# A nanobody against the iron-sulfur cluster assembly protein CyaY

Target, CyaY from Burkholderiales: MTDLEFLNLAELLLRHVEASCDRFNDETDADIDAQRAGGMVTLSFANGSQIVLNQQKPLHEMWLAAKSGGYHFKWQEGAWTDTKGQGEMLQILSREASAQSGLSLAF

Starting nanobody, numbered sequentially along the chain: QVQLQESGGGLVQPGGSLRLSCAASGDVSSIVIMGWYRQSPGKQRELVATIYSSGSAAHVYSVKGRFTISRENAKNAWYLQMNSLKPEDTGVYYCHAYLRSGRSSWGQGTQVTVSS

Here is the predicted structure of the unmutated complex.
């Protein structure tokens, strides 16, 4: 994977996360504030908690920080898979955002 | 729980165009990420383009500007429009679906041959 390939896939993921939050805010009472800064998206929930997703270009990784802890993902076989085998990024993000919002959210 | 079937491959001259189709059946609403991959003779399968359920799409740099991934929601179909084809694009093209459950599915593949 080249740096350019990584940056393209990372951008794609971050755009999908932003679009998902817009959808949740339109369809539910989630009221998630998604703030984008280059290679980082910060999700802020009504209870004051956050989830941060950011790219780590030198490693070709996407990093996720949630209330439960930190996760690192690599692109493998069509998805961002946790480097410690804990699952796929959208599954983990959905789980953590659901816990922090009190709603059932599927990214 | 999702079945994928590719179509639209064939023999084409350099500079020509093809449109590949991927028809999905089964639990199609569970698809979160769809991708097109290709496998050239003697090489490993490589990503060509990918699209999220939100419509967010990216193409590998070597095909950027020549190939376009798209989705037709009403038909549960994804497409790869391939323009300005080169001999290096020869291979078997697969569609791949990553599901919300964490499972994935591959199609059977469709052959694309670019030769003069």
């Amino acid at each position: 994977m080249t740096d350019l390939e990584f940056l393209n896939l990372a951008e794609l993921l971050l755009r999908h996360v932003e679009a998902s939050c817009d959808r949740f805010n339109d369809e539910t009472d989630a009221d998630i504030d998604a703030q984008r800064a280059g290679g980082m998206v910060t999700l802020s929930f009504a209870n004051g908690s956050q989830i941060v997703l950011n790219q780590q270009k030198p490693l070709h990784e996407m990093w996720l920080a949630a209330k439960s802890g930190g996760y690192h993902f690599k692109w493998q076989e069509g998805a961002w898979t946790d480097t410690k085998g804990q699952g796929e990024m959208l599954q983990i993000l959905s789980r953590e955002a659901s816990a922090q919002s009190g709603l059932s959210l599927a990214f | 729980q999702v079945q994928l079937q590719e179509s639209g491959g064939g023999l084409v001259q350099p500079g020509g165009s093809l449109r590949l189709s991927c028809a999905a059946s089964g639990d199609v609403s569970s698809i979160v990420i769809m991708g097109w991959y290709r496998q050239s003779p003697g090489k490993q399968r490589e990503l060509v383009a990918t699209i999220y359920s939100s419509g967010s799409a990216a193409h590998v740099y070597s095909v950027k500007g020549r190939f376009t991934i798209s989705r037709e929601n009403a038909k549960n179909a994804w497409y790869l429009q391939m323009n300005s084809l080169k001999p290096e694009d020869t291979g078997v093209y697969y569609c791949h679906a990553y599901l919300r459950s964490g499972r994935s599915s591959w199609g059977q593949g469709t052959q694309v041959t670019v030769s003069s």

Every structure and binding effect described here comes from computation, not from measurement.

## CDR2 and the target's helical face

Q: What does A58L do in the binder's CDR2?

A: Computed binding goes up, and the mutant becomes the current lead. Alanine touches only target L12, while leucine reaches N8, L9 and L12, probably covering more of this helix's greasy surface. The gain comes even though binder framework residues L47 and Y61 lose their contacts, and binder R100 moves near another positive charge, target R23.

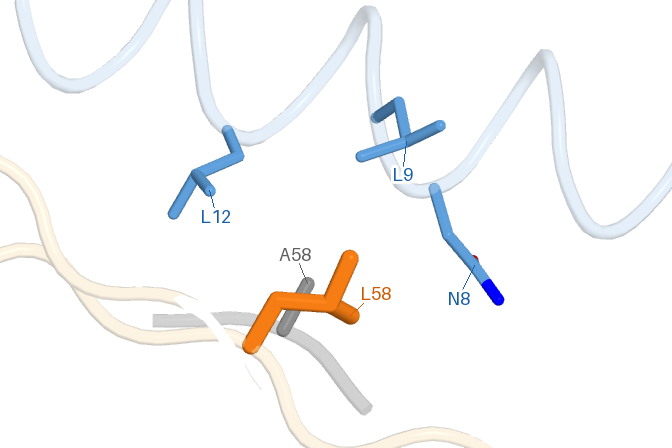
A58L beside target N8, L9 and L12, with the old side chain in gray, the new one in orange and target residues in blue. These views use one predicted model apiece and draw its polar contacts as dashes; only those that persist from model to model count as bonds in the text.

Q: How do T50V and S54N fare together in CDR2?

A: The mutant ranks far lower. Position 50 only grazes the target as either threonine or valine. Binder S54, however, hydrogen-bonds to target H16, and asparagine finds no stable contact. Binder I33 also leaves target A79, and binder Y52 leaves target L90. The lost hydrogen bond is a plausible cause, but the two changes cannot be separated.

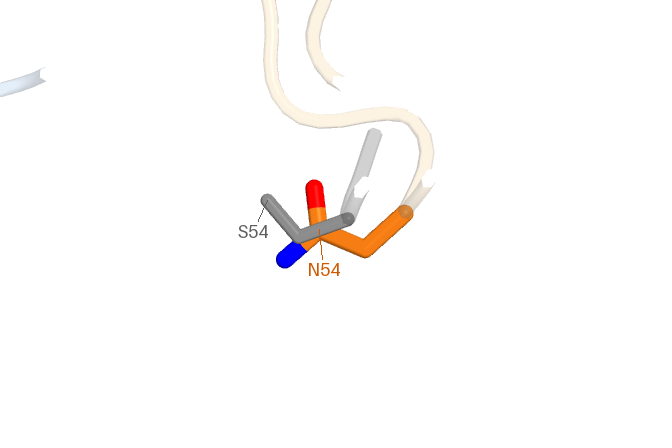
S54N, with the old binder laid onto the new pose and no target residue near enough to draw.

Q: What about S56H in CDR2, paired with S101D in CDR3?

A: This is a better predicted binder, and both changes enter the current lead. Serine at 56 merely brushes target L12, R15 and H16, whereas histidine rests against R15. Position 101 keeps its backbone hydrogen bond to target Q91, though binder R100 loses its own. This mutant alone cannot show which change helps.

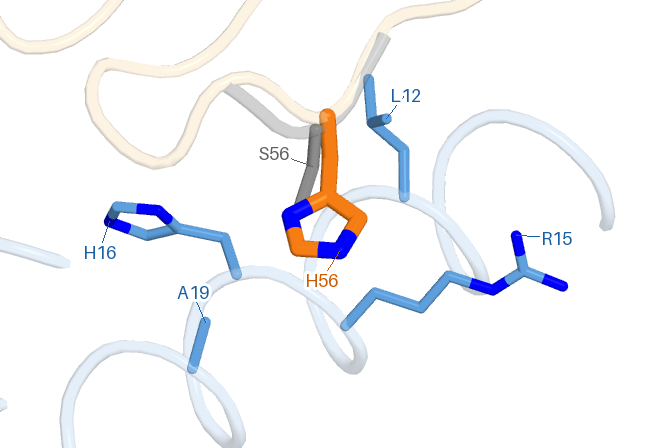
S56H near target L12, R15, H16 and A19.

Q: What happens with H56S, which restores serine while keeping binder D101?

A: The modelled interaction gets weaker, so histidine stays. The firm contact with target R15 gives way to glancing ones. This isolates a contribution from position 56, where serine seems too short to reach the helix properly.

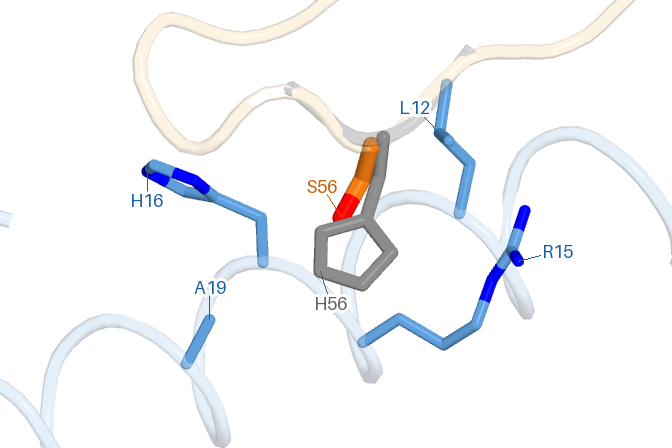
H56S near target L12, R15, H16 and A19.

Q: What is the effect of S54Y in CDR2?

A: Computed binding drops sharply, and the mutant cannot be placed reliably on the target. In the current lead, the small serine sits against target H16 and hydrogen-bonds to it. A tyrosine ring may be too bulky there, though without a dependable structure that is a guess.

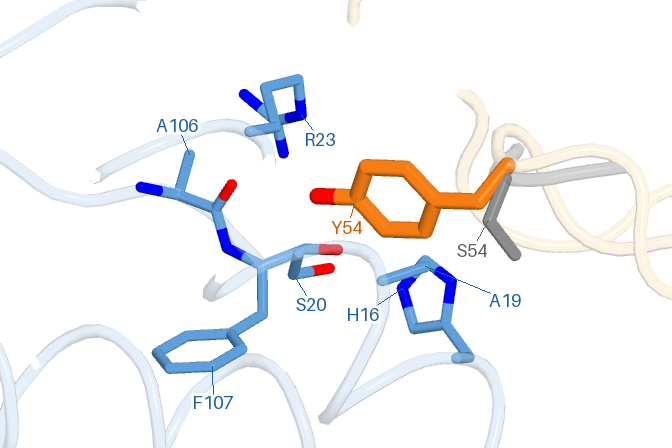
S54Y laid onto the earlier design's pose, near target H16, A19, S20, R23, A106 and F107.

Q: How does H56V compare with the current lead?

A: It ranks higher and takes over as the current lead. Histidine leans on target R15 alone, but valine nestles against L12, R15 and H16. Its compact, branched shape probably suits the leucine and the nonpolar stretch of the arginine side chain. Binder R100 also regains its backbone hydrogen bond to target Q91.

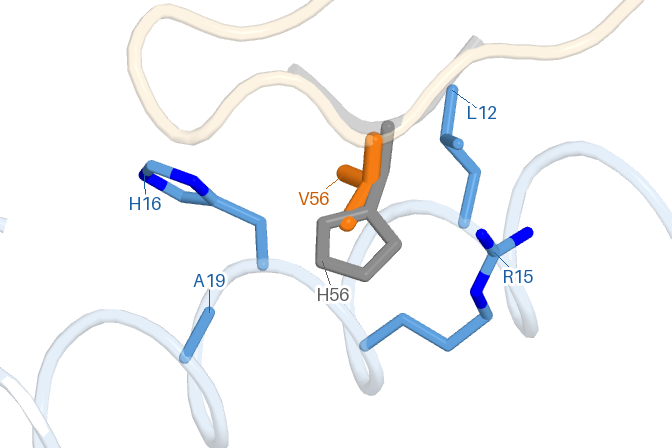
H56V among target L12, R15, H16 and A19.

## Around the target's Q91 and H16

Q: What does D101Q do in CDR3?

A: Computed binding stays about level, and the current lead keeps aspartate. Both residues hydrogen-bond to target Q91 through the backbone, which may explain why the negative charge matters so little.

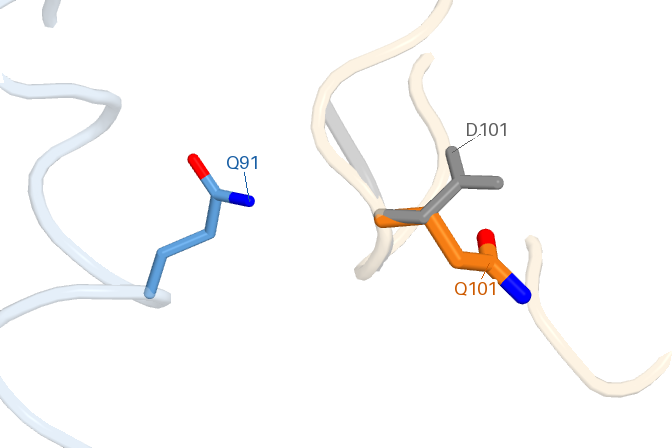
D101Q beside target Q91.

Q: And Y52D, in CDR2?

A: The result is a much poorer predicted binder. Tyrosine spans target L12, L13, H16 and L90, while aspartate scarcely reaches L12. The nanobody shifts: its S54 loses target H16, its I33 trades target A79 for L12, and its V32 and Y37 pick up new contacts. A short, charged side chain apparently cannot replace a ring on this leucine-rich patch.

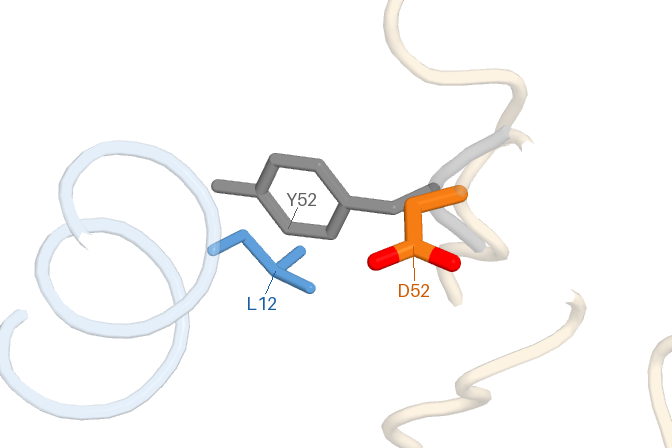
Y52D near target L12, with the old binder laid onto the new pose.

Q: What comes of combining S54Y with Y98R in CDR3?

A: The modelled interaction gets much weaker. Tyrosine at 54 touches target H16 but lacks serine's hydrogen bond. Arginine at 98 keeps the contacts with target A79 and E88, without forming a salt bridge to the glutamate. Binder Y52 loses target L13, and binder D101 loses its bond to target Q91. S54Y fared badly alone in an earlier lead, so the drop need not come from Y98R.

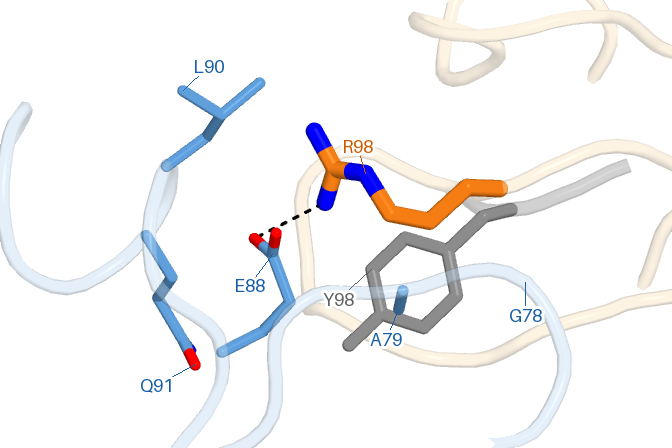
Y98R near target G78, A79, E88, L90 and Q91.

Q: Where does S54D leave the design?

A: It ranks far below the current lead. Aspartate preserves both the hydrogen bond and the close contact with target H16, although binder V56 slips off that histidine. The contacts do not explain so large a drop. With asparagine and tyrosine also faring badly, the site may need something as small as serine, and partly burying a charge could add to the cost.

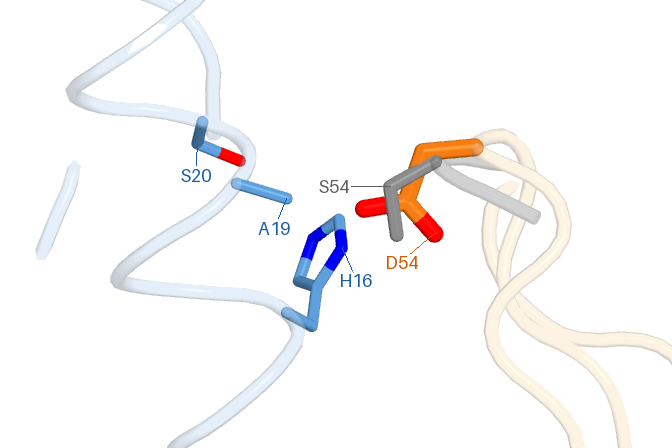
S54D beside target H16, A19 and S20.

## CDR1, CDR3 and the target's strands and loops

Q: What happens when CDR3 takes R100I?

A: Computed binding falls steeply, and no trustworthy binding arrangement emerges. Arginine lies against target A106 and hydrogen-bonds through its backbone to target Q91. Removing its charge from beside target R23 might look helpful, but the shorter, branched isoleucine may be unable to sit the same way.

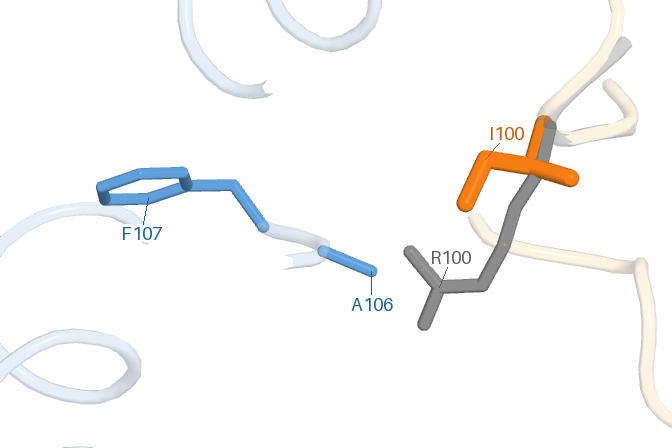
R100I laid onto the earlier design's pose, near target A106 and F107.

Q: How does I33G in CDR1 fare?

A: This mutant ranks far lower, and its position on the target is uncertain. Isoleucine makes a nonpolar contact with A79 on a target strand. Glycine has no side chain to supply that contact and may also loosen the loop.

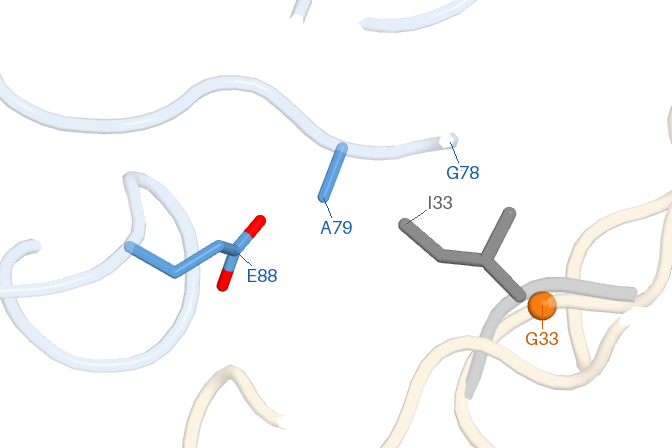
I33G laid onto the earlier design's pose, near target G78, A79 and E88.

Q: What does D101Y bring to CDR3?

A: The ranking hardly moves, and D101 stays. Tyrosine only skims target Q91, and the backbone hydrogen bonds from binder positions 100 and 101 both disappear. Binder R100 also moves away from target R23. Either that relief offsets the losses, or these bonds contribute little.

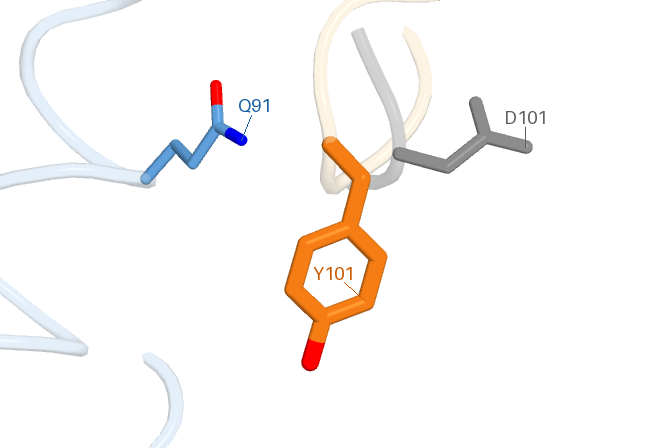
D101Y beside target Q91.

## Across the three binding loops

Q: What follows from I33M in CDR1 together with L58N in CDR2?

A: They make a far poorer predicted binder. Methionine touches target W75 instead of A79. Asparagine hydrogen-bonds to the backbone of target N8 and still meets L12, but gives up leucine's contact with L9. Binder T50 also settles against target L12. The new contacts seem a poor trade for the nonpolar ones lost, though either change could be responsible.

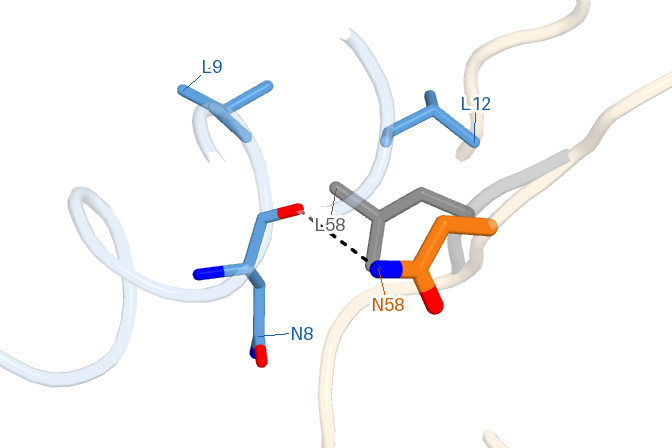
L58N beside target N8, L9 and L12.

Q: How about S53L in CDR2 with R100G in CDR3?

A: Computed binding goes down a long way. Serine at 53 lightly touches target H16 and F107, and the larger leucine makes no lasting contact. Glycine at 100 loses target A106 and the hydrogen bond to Q91, leaving only faint contact with E88 and Q91. That echoes R100I, but S53L may share the blame.

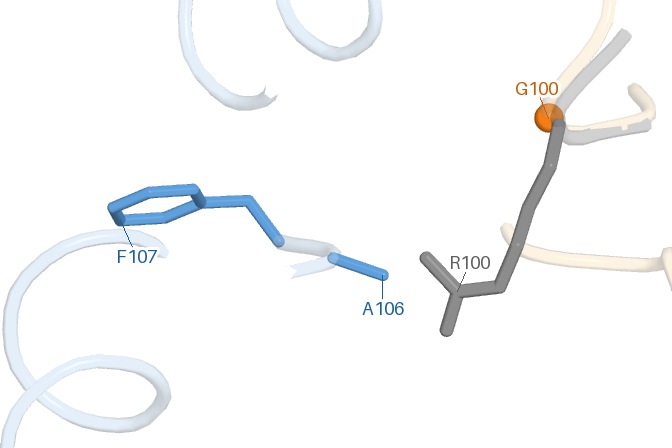
R100G near target A106 and F107.

Q: What is the effect of V32M in CDR1?

A: The modelled interaction is essentially unchanged, so valine remains. Both side chains rest against target L90, suggesting that either nonpolar shape will serve. Binder D101 loses its backbone bond to target Q91 at no evident cost.

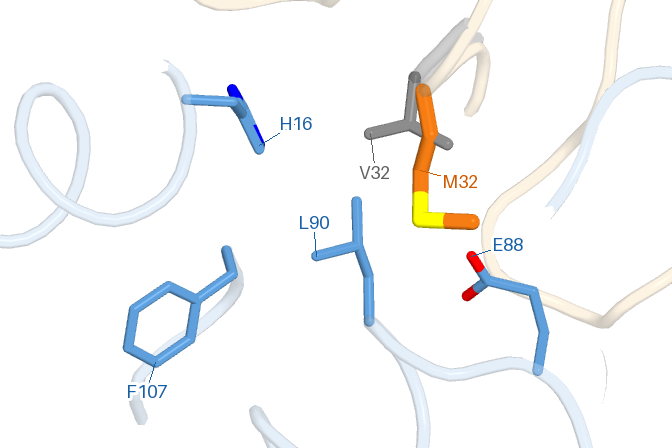
V32M near target H16, E88, L90 and F107.

Q: How do Y52F and Y98R perform as a pair?

A: The mutant ranks lower than the current lead. Phenylalanine keeps target L12, H16 and L90 but misses L13. Arginine keeps target A79 but loses E88, despite their opposite charges. Binder I33 gains target L90, while binder R100 loses its bond to target Q91. The drop is milder than with Y52D, consistent with a ring being useful at 52, but neither change is tested alone.

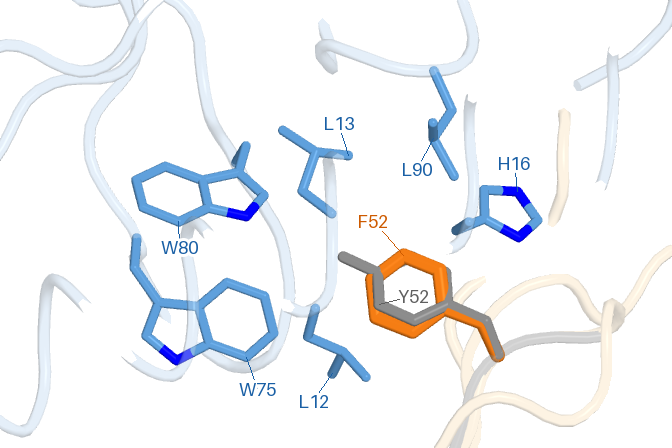
Y52F among target L12, L13, H16, W75, W80 and L90.

Q: What does R100F do in CDR3?

A: Computed binding goes down, though less than with isoleucine. Phenylalanine keeps target A106, adds S94 and removes the like-charge pairing with R23, but the backbone bond to Q91 is gone. A large side chain that reaches A106 may recover part of what arginine provides.

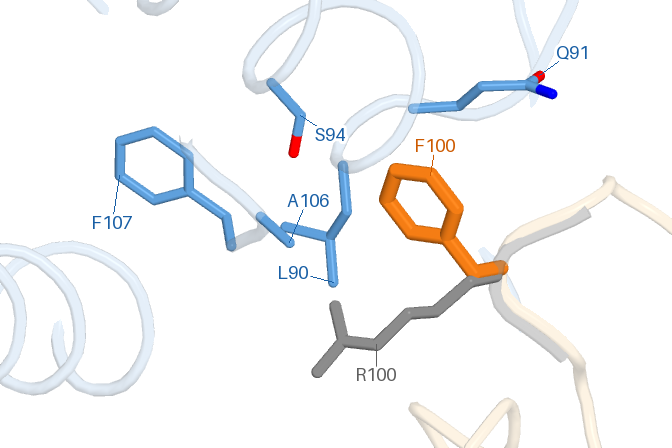
R100F near target L90, Q91, S94, A106 and F107.

## The whole interface

The best design overall is the lead established by H56V. It differs from the start by A58L, S56V and S101D, ranks far higher, and has a confidently predicted interface.

Final nanobody: QVQLQESGGGLVQPGGSLRLSCAASGDVSSIVIMGWYRQSPGKQRELVATIYSSGVALHVYSVKGRFTISRENAKNAWYLQMNSLKPEDTGVYYCHAYLRDGRSSWGQGTQVTVSS

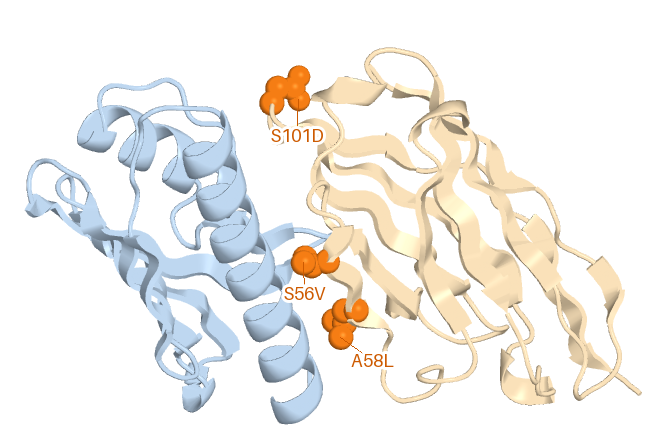
The final complex, with the target in pale blue, the binder in pale orange and side chains that differ from the start as orange spheres.

Against this target, the predictions favor nonpolar coverage of the helix running through N8, L9, L12, L13, R15 and H16. CDR2 supplies it with leucine at 58, valine at 56 and tyrosine at 52, whose ring also reaches target L90. Beside them, position 54 does best as a small, neutral serine hydrogen-bonded to target H16.

Elsewhere, the predictions favor keeping binder I33 against target A79 and binder Y98 across target A79 and E88, although position 98 is never varied alone. Framework Y37, also untested, hydrogen-bonds to the backbone of target G78. At 100, arginine outranks every replacement tried, despite the nearby target R23. There is more freedom at 32, where valine or methionine can meet target L90, and at 101, where aspartate, glutamine and tyrosine rank alike.

The predictions argue against aspartate at 52, larger or charged residues at 54, glycine at 33, and swapping the arginine at 100 for a nonpolar residue. In these models, an extra hydrogen bond or a better match of charges does not by itself make a stronger binder, and the clearest gains come from side chains that fit snugly against the target's helix.